# Nanobody substitutions at a surface of mannose-6-phosphate isomerase

Target, a bacterial mannose-6-phosphate isomerase: MKEKMKKSNFNEDIVKLAQKNDYFRRVLLTTELSQLVVMSIQPGEDIGEETHDGIDQILSIVSGAGAAMIEGVTSPVKAGSVVVVPAGTRHNFVNTGKEPLKLYTVYAPPDHKDDTVHRTKADALTDPNEQHEE

Starting binder, a 117-residue nanobody: QVQLQESGGGLVQAGGSLRLSCKASGIVFRIKLMTWYRQAPGKERELVALILSSGLSGTVDSVKGRFTISRDNVQNTVYLEMNNLKPEDTAVYYCNARLRGDPDHYWGQGTQVTVSS

Co-folded model of the target and the binder:
């Protein structure tokens, strides 16, 4: 059984949390002004092209190899890469490697419902709470 | 299993154009991602362009505005249109496919592009 994070005392090794996470998306913590999420993207898959009106996103690669697609510019990413996606910016992230792409990301303000877990990308695509992204 | 065959490489003068093709055969309906890489002598393979099964595509900054990736779903062929070629574009160009549920890369044999000054 995975231990739940305490809301008032979150101080964790985010690299270990991201590496241990096998779900496509798992919200770790939601505050009024920010949201911390870990993701695992299967080889050859992508997060999905998105634009977040009014939401900045900071995405940090923990392990694996991929590509960031940001407003028509495609750049390779690897462990240690950080990508900042300002509000209103069209973006996607693709796993171009052989291993799962492990990452954590911060939304400011929150984008997903608190405690959201998507075991697979297919689960994320069919989640009714995710159908009105703008 | 898929098989990839590149074509369209050759020798071209700087400023010239080439169109590379990557024809896919086998279980092509499972392809999620097609990617062009290139490898110059003594260097690591590097990403050039990619196209997702959704149709979303992109090129790396060093070739943006000069290279375009596209796909013909009827012929199961991905193209790399290369314009305004420069000597630094000289490399073996490889096509790569990633399939849903398969951890392996599928590579073509590569096609040589040589740009003379």
């Amino acid at each position: 059984m995975k231990e739940k994070m305490k809301k008032s005392n979150f101080n964790e090794d985010i690299v270990k949390l991201a590496q241990k996470n096998d779900y496509f998306r798992r919200v770790l913590l939601t505050t009024e002004l920010s949201q911390l999420v870990v993701m695992s993207i299967q080889p050859g898959e992508d997060i999905g092209e998105e634009t977040h009106d009014g939401i900045d996103q900071i995405l940090s690669i923990v392990s694996g190899a991929g590509a960031a697609m940001i407003e028509g510019v495609t750049s390779p990413v690897k462990a240690g890469s950080v990508v900042v996606v300002p509000a209103g910016t069209r973006h996607n992230f693709v796993n171009t490697g052989k291993e799962p792409l492990k990452l954590y990301t911060v939304y400011a303000p929150p984008d997903h419902k608190d405690d959201t877990v998507h075991r697979t990308k297919a689960d994320a695509l069919t989640d009714p709470n995710e159908q009105h992204e703008e | 299993q898929v098989q990839l065959q590149e074509s369209g490489g050759g020798l071209v003068q700087a400023g010239g154009s080439l169109r590379l093709s990557c024809k896919a055969s086998g279980i092509v309906f499972r392809i999620k991602l097609m990617t062009w890489y290139r490898q110059a002598p003594g260097k690591e393979r590097e990403l050039v362009a990619l196209i997702l099964s959704s149709g979303l595509s992109g090129t790396v900054d060093s070739v943006k505005g000069r290279f375009t990736i596209s796909r013909d779903n009827v012929q199961n062929t991905v193209y790399l249109e290369m314009n305004n070629l420069k000597p630094e574009d000289t490399a073996v160009y490889y096509c790569n496919a990633r399939l849903r549920g398969d951890p392996d890369h599928y590579w073509g044999q590569g096609t040589q592009v040589t740009v003379s000054s």

The site combined strand residues of the target, including Met69, Thr74, Asn92 and Val94, with loops bearing Pro43, Gly44, Asp46, Glu49 and Thr96 to Lys98. The binder's CDR1 and CDR3 loops met the region around Gly44, while CDR2 lay across the strands and the acidic Asp46 and Glu49. Numbering is sequential along each chain, rather than by an antibody scheme.

All structures and binding changes were computed, not measured in a laboratory. A script chose the substitutions, and each mutant was built on and compared with the running best, initially the starting binder.

## 1. Aspartate 102 to serine

Changing aspartate 102 to serine in CDR3 was predicted to be harmful. Asp102 had made no stable contact with the target, and the mutant could not be placed reliably, so the contacts offered no explanation.

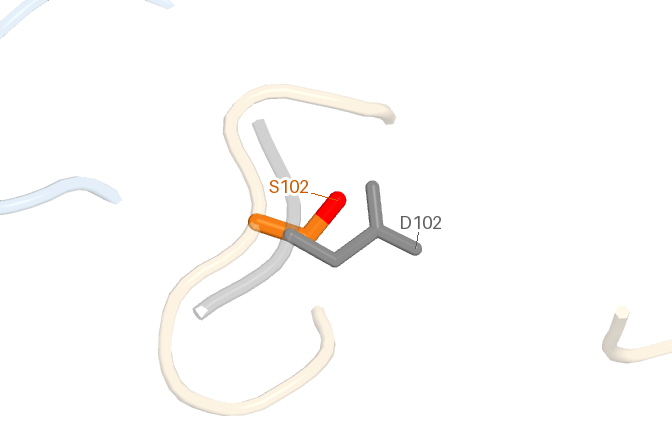
Aspartate 102 to serine, with no target residue near enough to draw; close-ups show old side chains in gray, new ones in orange and target residues in blue. Dashes in these pictures mark polar contacts in a single prediction; the discussion ignores those that don't recur across predictions.

## 2. Leucine 50 to lysine

Computed binding went down with leucine 50 to lysine in CDR2. Leu50 had rested against the target's Met69, and the mutant's position was uncertain. A charged amine was probably a poor partner for that nonpolar side chain.

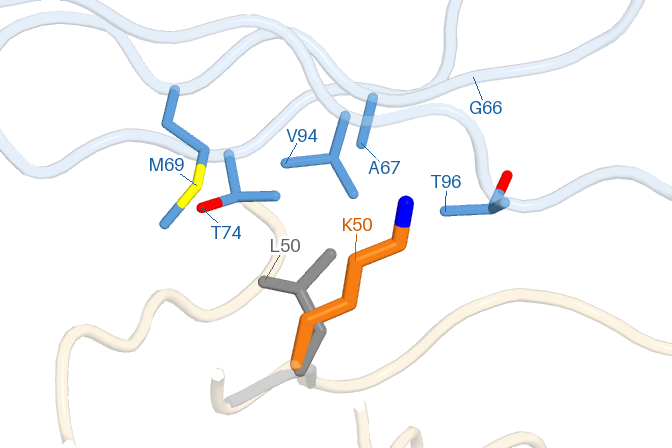
Leucine 50 to lysine, overlaid on the earlier pose, with target Ala67, Met69, Thr74 and Val94.

## 3. Glycine 58 to serine

The calculation disfavored glycine 58 to serine in CDR2. Gly58 had only grazed the target's Met69 and Thr74, and no dependable arrangement emerged for the mutant. Even a small side chain may have crowded this spot or restricted the backbone.

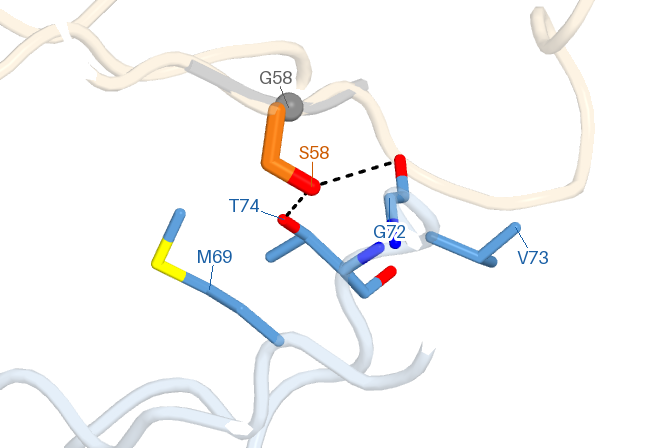
Glycine 58 to serine, with target Met69, Gly72, Val73 and Thr74.

## 4. Leucine 52 to asparagine and leucine 56 to arginine

Two CDR2 substitutions, leucine 52 to asparagine and leucine 56 to arginine, together ranked worse. Leu52 had contacted the target's Asp46 and Val94, and Leu56 its Glu49, Met69 and Asn92. Although arginine can pair with acidic residues, the mutant found no convincing fit, and neither substitution could be singled out.

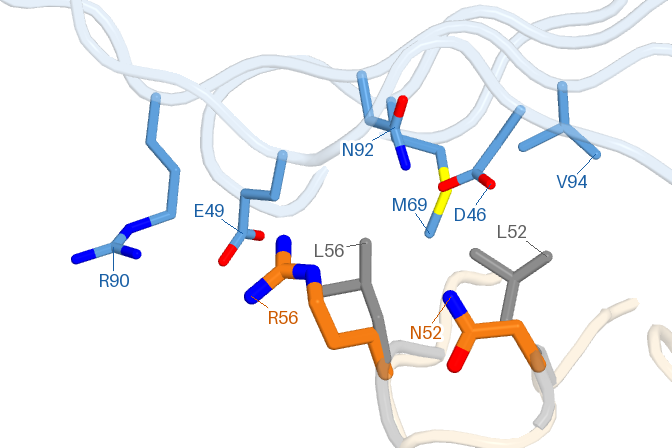
Leucine 52 to asparagine and leucine 56 to arginine, overlaid on the earlier pose, with target Asp46, Glu49, Met69, Asn92 and Val94.

## 5. Lysine 32 to arginine

Lysine 32 to arginine in CDR1 was predicted to be helpful, and this mutant became the running best. Arginine kept lysine's contact with the target's Gly44 and added a hydrogen bond to the backbone of its Pro43. Both side chains are positive, so the gain likely came from the reach and hydrogen-bonding geometry of the guanidinium group.

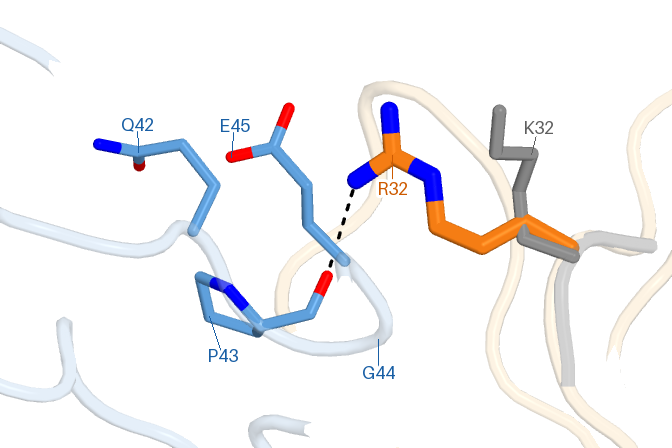
Lysine 32 to arginine, with target Gln42, Pro43, Gly44 and Glu45.

## 6. Glycine 58 to leucine

Computed binding fell sharply with glycine 58 to leucine. Glycine's light touch on the target's Met69 and Thr74 gave way to a complex that could not be modelled with confidence. Since polar serine and nonpolar leucine both fared poorly, limited room or backbone strain seemed a likelier cause than polarity.

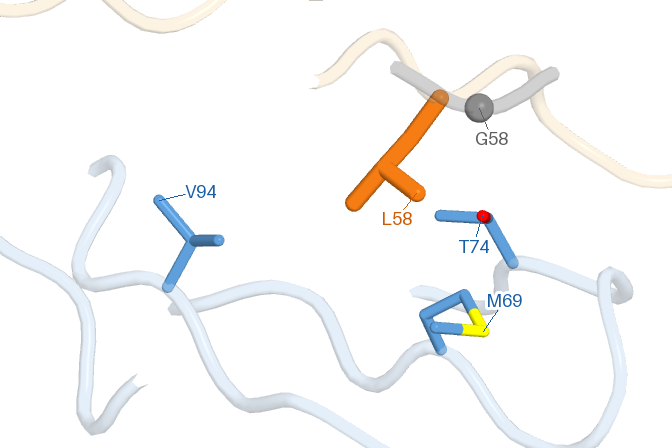
Glycine 58 to leucine, with target Met69, Thr74 and Val94.

## 7. Leucine 52 to threonine

Leucine 52 to threonine was strongly disfavored by the calculation. Leucine had spanned the target's Asp46 and Val94, whereas the mutant had no reliable placement. The shorter, more polar threonine probably could not supply the same nonpolar cover for Val94.

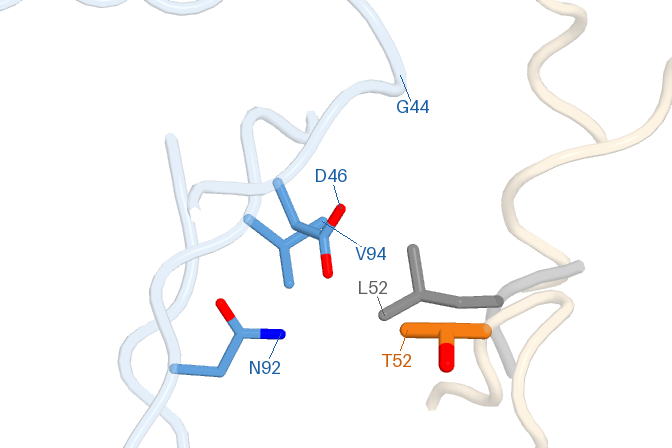
Leucine 52 to threonine, with target Gly44, Asp46, Asn92 and Val94.

## 8. Leucine 56 to glutamate and histidine 105 to glutamine

The mutant combining leucine 56 to glutamate with histidine 105 to glutamine ranked far better and became the running best. Glu56 retained leucine's contacts with the target's Glu49, Met69 and Asn92 and added a hydrogen bond to Asn92. That bond may have offset the repulsion expected from the nearby target Asp46 and Glu49.

In CDR3, His105 had lain against the target's Gly97, while Gln105 only brushed its Thr96 and Lys98. The binder's Leu33 also lost contact with Thr96. The gain could not be divided between the two substitutions.

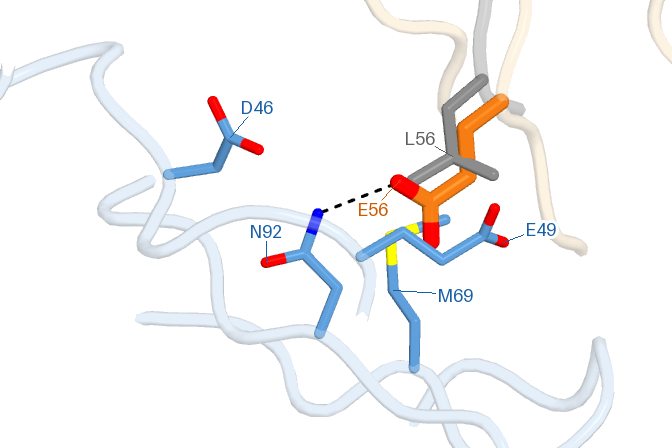
Leucine 56 to glutamate, with target Asp46, Glu49, Met69 and Asn92.

## 9. Threonine 59 to leucine and arginine 98 to isoleucine

Threonine 59 to leucine in CDR2, with arginine 98 to isoleucine in CDR3, raised computed binding greatly, and both passed into the running best. Leu59 kept the backbone-to-backbone hydrogen bond with the target's Thr74 and made another to that residue through its own backbone. Ile98 gave up arginine's hydrogen bonds to the backbone of target Thr96 and Gly97, and nestled against Pro43, Gly44 and Thr96.

The binder's Arg32 recovered its bond to target Pro43, and Leu33 regained target Gly44 and Thr96, though framework Lys64 left target Val73. A compact nonpolar residue at position 98 may have let CDR1 settle more closely.

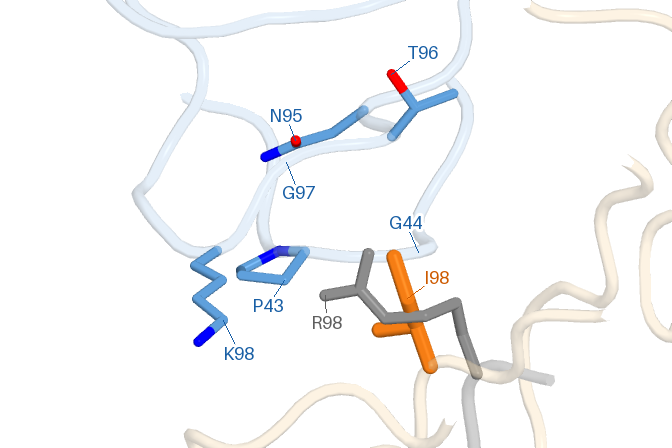
Arginine 98 to isoleucine, with target Pro43, Gly44, Thr96 and Gly97.

## 10. Leucine 52 to glutamine and serine 57 to tryptophan

Leucine 52 to glutamine and serine 57 to tryptophan, both in CDR2, were jointly expected to hurt. Gln52 hydrogen-bonded to the target's Asp46 but no longer covered its Val94. Trp57, despite its size, only skimmed the target's Met69, as serine had. The lost Val94 contact was the more evident cost, although it was not isolated.

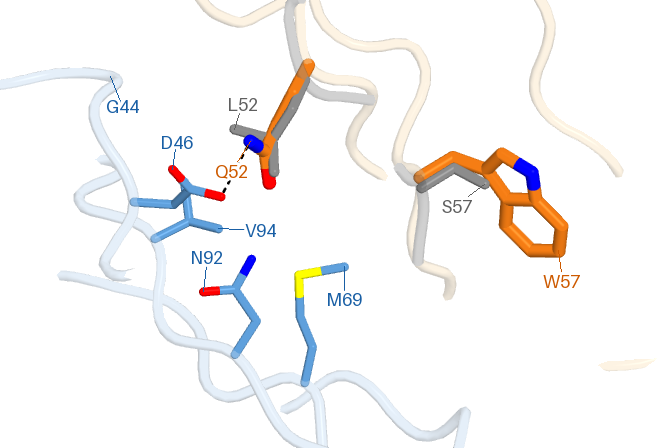
Leucine 52 to glutamine and serine 57 to tryptophan, with target Asp46, Met69 and Val94.

## 11. Leucine 52 to asparagine and isoleucine 98 to histidine

Pairing leucine 52 to asparagine with isoleucine 98 to histidine lowered computed binding. Asn52 lost the target's Val94 and made only glancing contact with Asp46 and Asn92. His98 kept isoleucine's contacts and added a hydrogen bond to the backbone of target Gly97, but the binder's Gln105 lost the hold it had by then on target Thr96 and Lys98. Either substitution could have contributed.

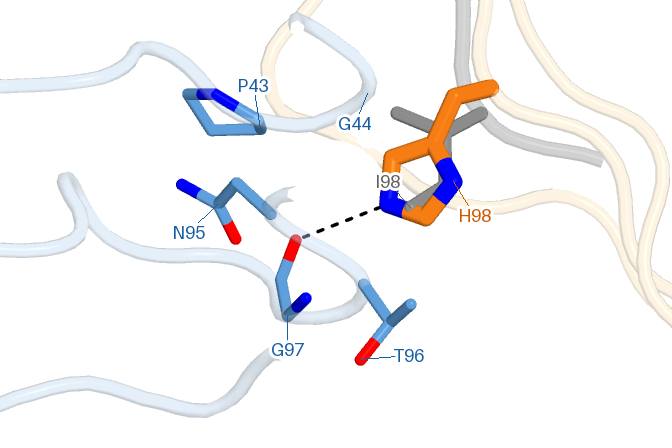
Isoleucine 98 to histidine, with target Pro43, Gly44, Thr96 and Gly97.

## 12. Glycine 58 to arginine and isoleucine 98 to phenylalanine

Glycine 58 to arginine with isoleucine 98 to phenylalanine was predicted to be very harmful. Arg58 formed a salt bridge with the target's Glu49, a hydrogen bond to its Glu71 backbone and broad contact from Met69 to Thr74, but approached the positive Arg90. Phe98 added target Gly97 to isoleucine's contacts.

Meanwhile, the binder's Arg32 lost its bond to Pro43, Leu33 lost Thr96, and Leu52 lost Val94. The larger side chains apparently made their contacts at the expense of existing ones.

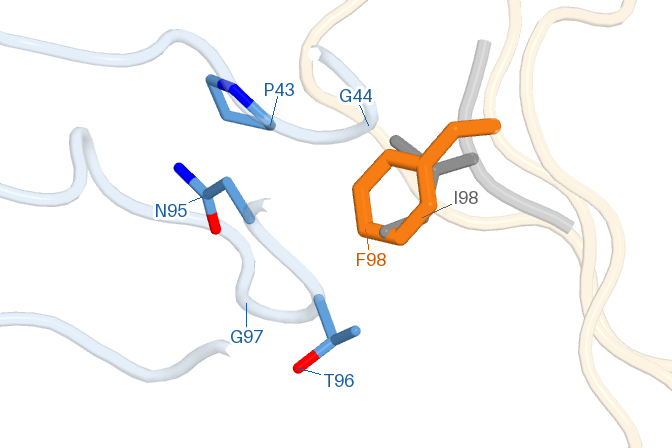
Isoleucine 98 to phenylalanine, with target Pro43, Gly44, Thr96 and Gly97.

## 13. Serine 57 to alanine and leucine 59 to threonine

Serine 57 to alanine with leucine 59 to threonine was predicted to be harmless, but without a gain it was not carried forward. Ala57, like serine, hardly met the target's Met69. Thr59 kept the backbone pairing with target Thr74 without the additional bond, and the binder's Lys64 regained target Val73. Because restoring threonine cost little here, Ile98 probably supplied most of the gain in mutant 9.

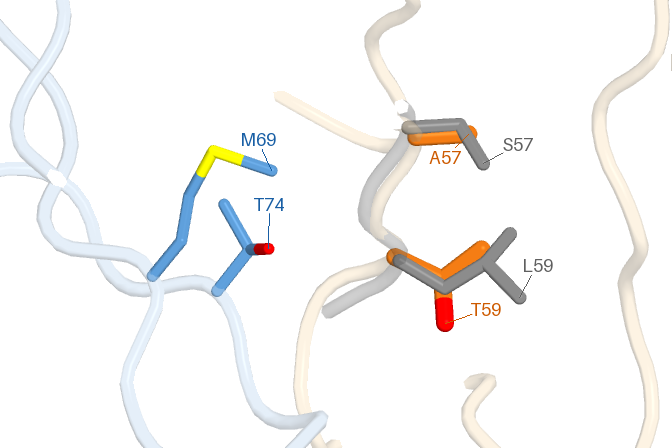
Serine 57 to alanine and leucine 59 to threonine, with target Met69 and Thr74.

## 14. Arginine 32 to threonine and leucine 33 to phenylalanine

The CDR1 mutant with arginine 32 to threonine and leucine 33 to phenylalanine ranked worse. Thr32 hydrogen-bonded to the backbone of the target's Gly44 instead of Pro43, and Phe33 kept leucine's contacts with Gly44, Val94 and Thr96. The binder's Leu52 moved from target Val94 to Met69, and contacts around target Gly72 to Thr74 rearranged. The aromatic ring may have displaced CDR2, though the loss of arginine could also have mattered.

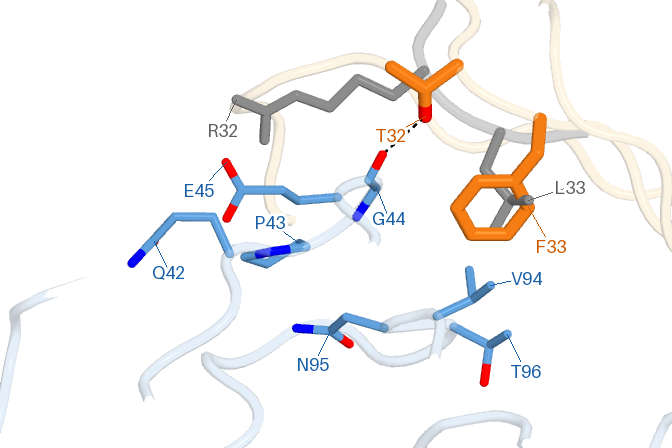
Arginine 32 to threonine and leucine 33 to phenylalanine, with target Pro43, Gly44, Val94 and Thr96.

## 15. Glutamate 56 to asparagine and glutamine 105 to threonine

Computed binding stayed about level with glutamate 56 to asparagine and glutamine 105 to threonine, so the running best was retained. Asn56 preserved the hydrogen bond to the target's Asn92, shedding both glutamate's packing and its charge repulsion. Thr105 still touched target Lys98 but lost the bond to the Thr96 backbone. This suggested that bonding to Asn92 mattered more than negative charge at position 56.

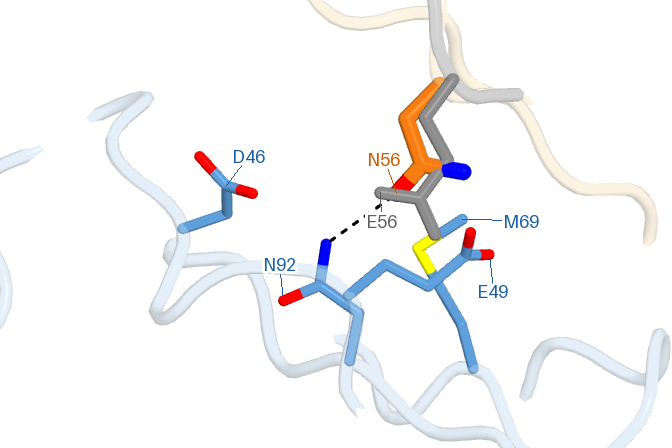
Glutamate 56 to asparagine, with target Asp46, Glu49, Met69 and Asn92.

## 16. Glutamate 56 to glutamine and glycine 58 to glutamate

The calculation disfavored glutamate 56 to glutamine combined with glycine 58 to glutamate. Gln56 hydrogen-bonded to the target's Glu49 and Asn92. Glu58 contacted target Met69, Gly72 and Thr74 and formed a salt bridge with Arg90, but sat near the like-charged Glu49. The binder's Leu59 lost its additional bond to Thr74. Given the earlier single substitutions, replacing glycine was the likelier cause.

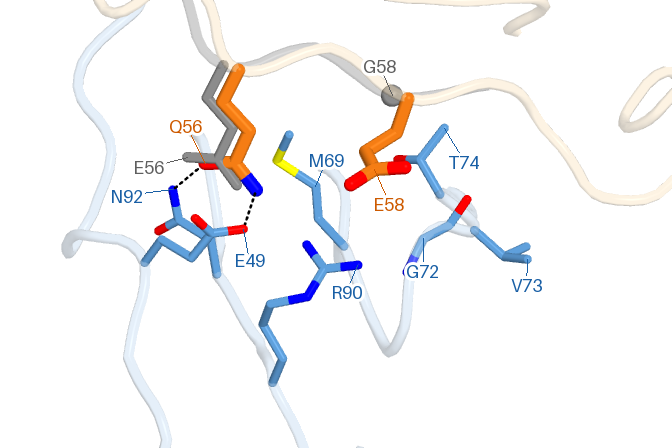
Glutamate 56 to glutamine and glycine 58 to glutamate, with target Glu49, Met69, Thr74, Arg90 and Asn92.

## 17. Leucine 33 to tyrosine

Leucine 33 to tyrosine was expected to hurt substantially. Tyr33 kept the contacts with target Gly44, Val94 and Thr96 and added a hydrogen bond to the Asn95 backbone. However, the binder's Arg32 lost its bond to Pro43, and Leu52 left Asp46 and Val94 for Met69. As with phenylalanine, the ring seemed to crowd out neighboring contacts.

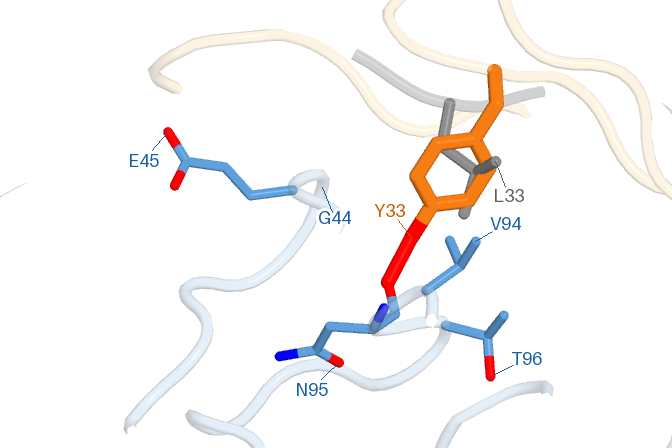
Leucine 33 to tyrosine, with target Gly44, Val94, Asn95 and Thr96.

## 18. Leucine 52 to histidine and leucine 59 to glutamine

The mutant carrying leucine 52 to histidine and leucine 59 to glutamine ranked far worse. His52 stayed against the target's Asp46 and hydrogen-bonded to its Gly44 backbone, but lost Val94. Gln59 kept only the backbone pairing with target Thr74, as the tolerated threonine had, which pointed to position 52 as the probable liability.

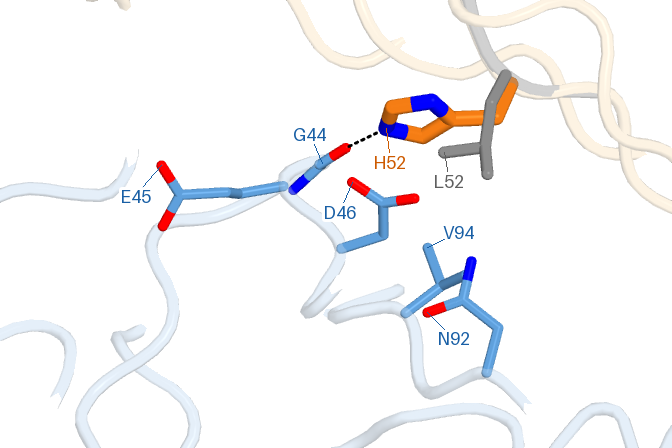
Leucine 52 to histidine, with target Gly44, Asp46, Asn92 and Val94.

## The final design and what the target favored

The overall best was mutant 9, which carried Arg32, Glu56, Leu59, Ile98 and Gln105. It ranked far better than the starting binder, and its interface was predicted with confidence.

Final sequence: QVQLQESGGGLVQAGGSLRLSCKASGIVFRIRLMTWYRQAPGKERELVALILSSGESGLVDSVKGRFTISRDNVQNTVYLEMNNLKPEDTAVYYCNAILRGDPDQYWGQGTQVTVSS

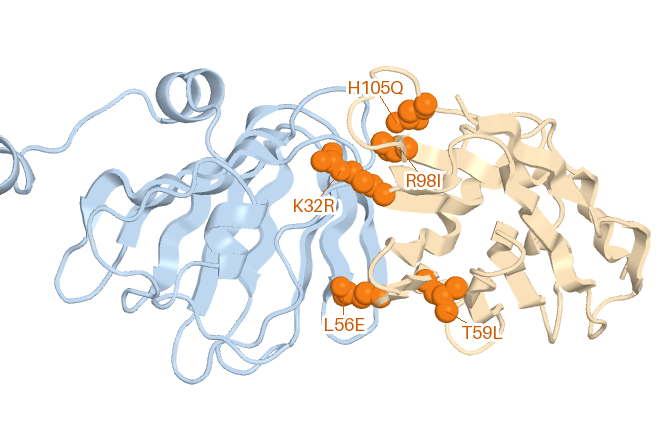
The final complex, with the target in pale blue, the binder in pale orange and side chains that differ from the start as orange spheres.

The predictions favored a nonpolar core of moderately sized binder side chains: Leu33 against the target's Gly44, Val94 and Thr96, Leu50 against Met69, Leu52 against Asp46 and Val94, and Ile98 against Pro43, Gly44 and Thr96. Around it, they favored arginine at position 32 to reach the target's Pro43 backbone, a hydrogen-bonding partner for its Asn92 at position 56, and backbone pairing of position 59 with its Thr74. Glutamate or asparagine served at 56, and positions 57, 59 and 105 allowed some variation, although only paired substitutions tested this.

The predictions argued against any tested side chain in place of the binder's Gly58, polar residues at 52, lysine at 50, serine at 102, aromatic rings at 33 and, less certainly, rings at 98. New hydrogen bonds and salt bridges did not rescue computed binding in any mutant where position 52 lost contact with the target's Val94.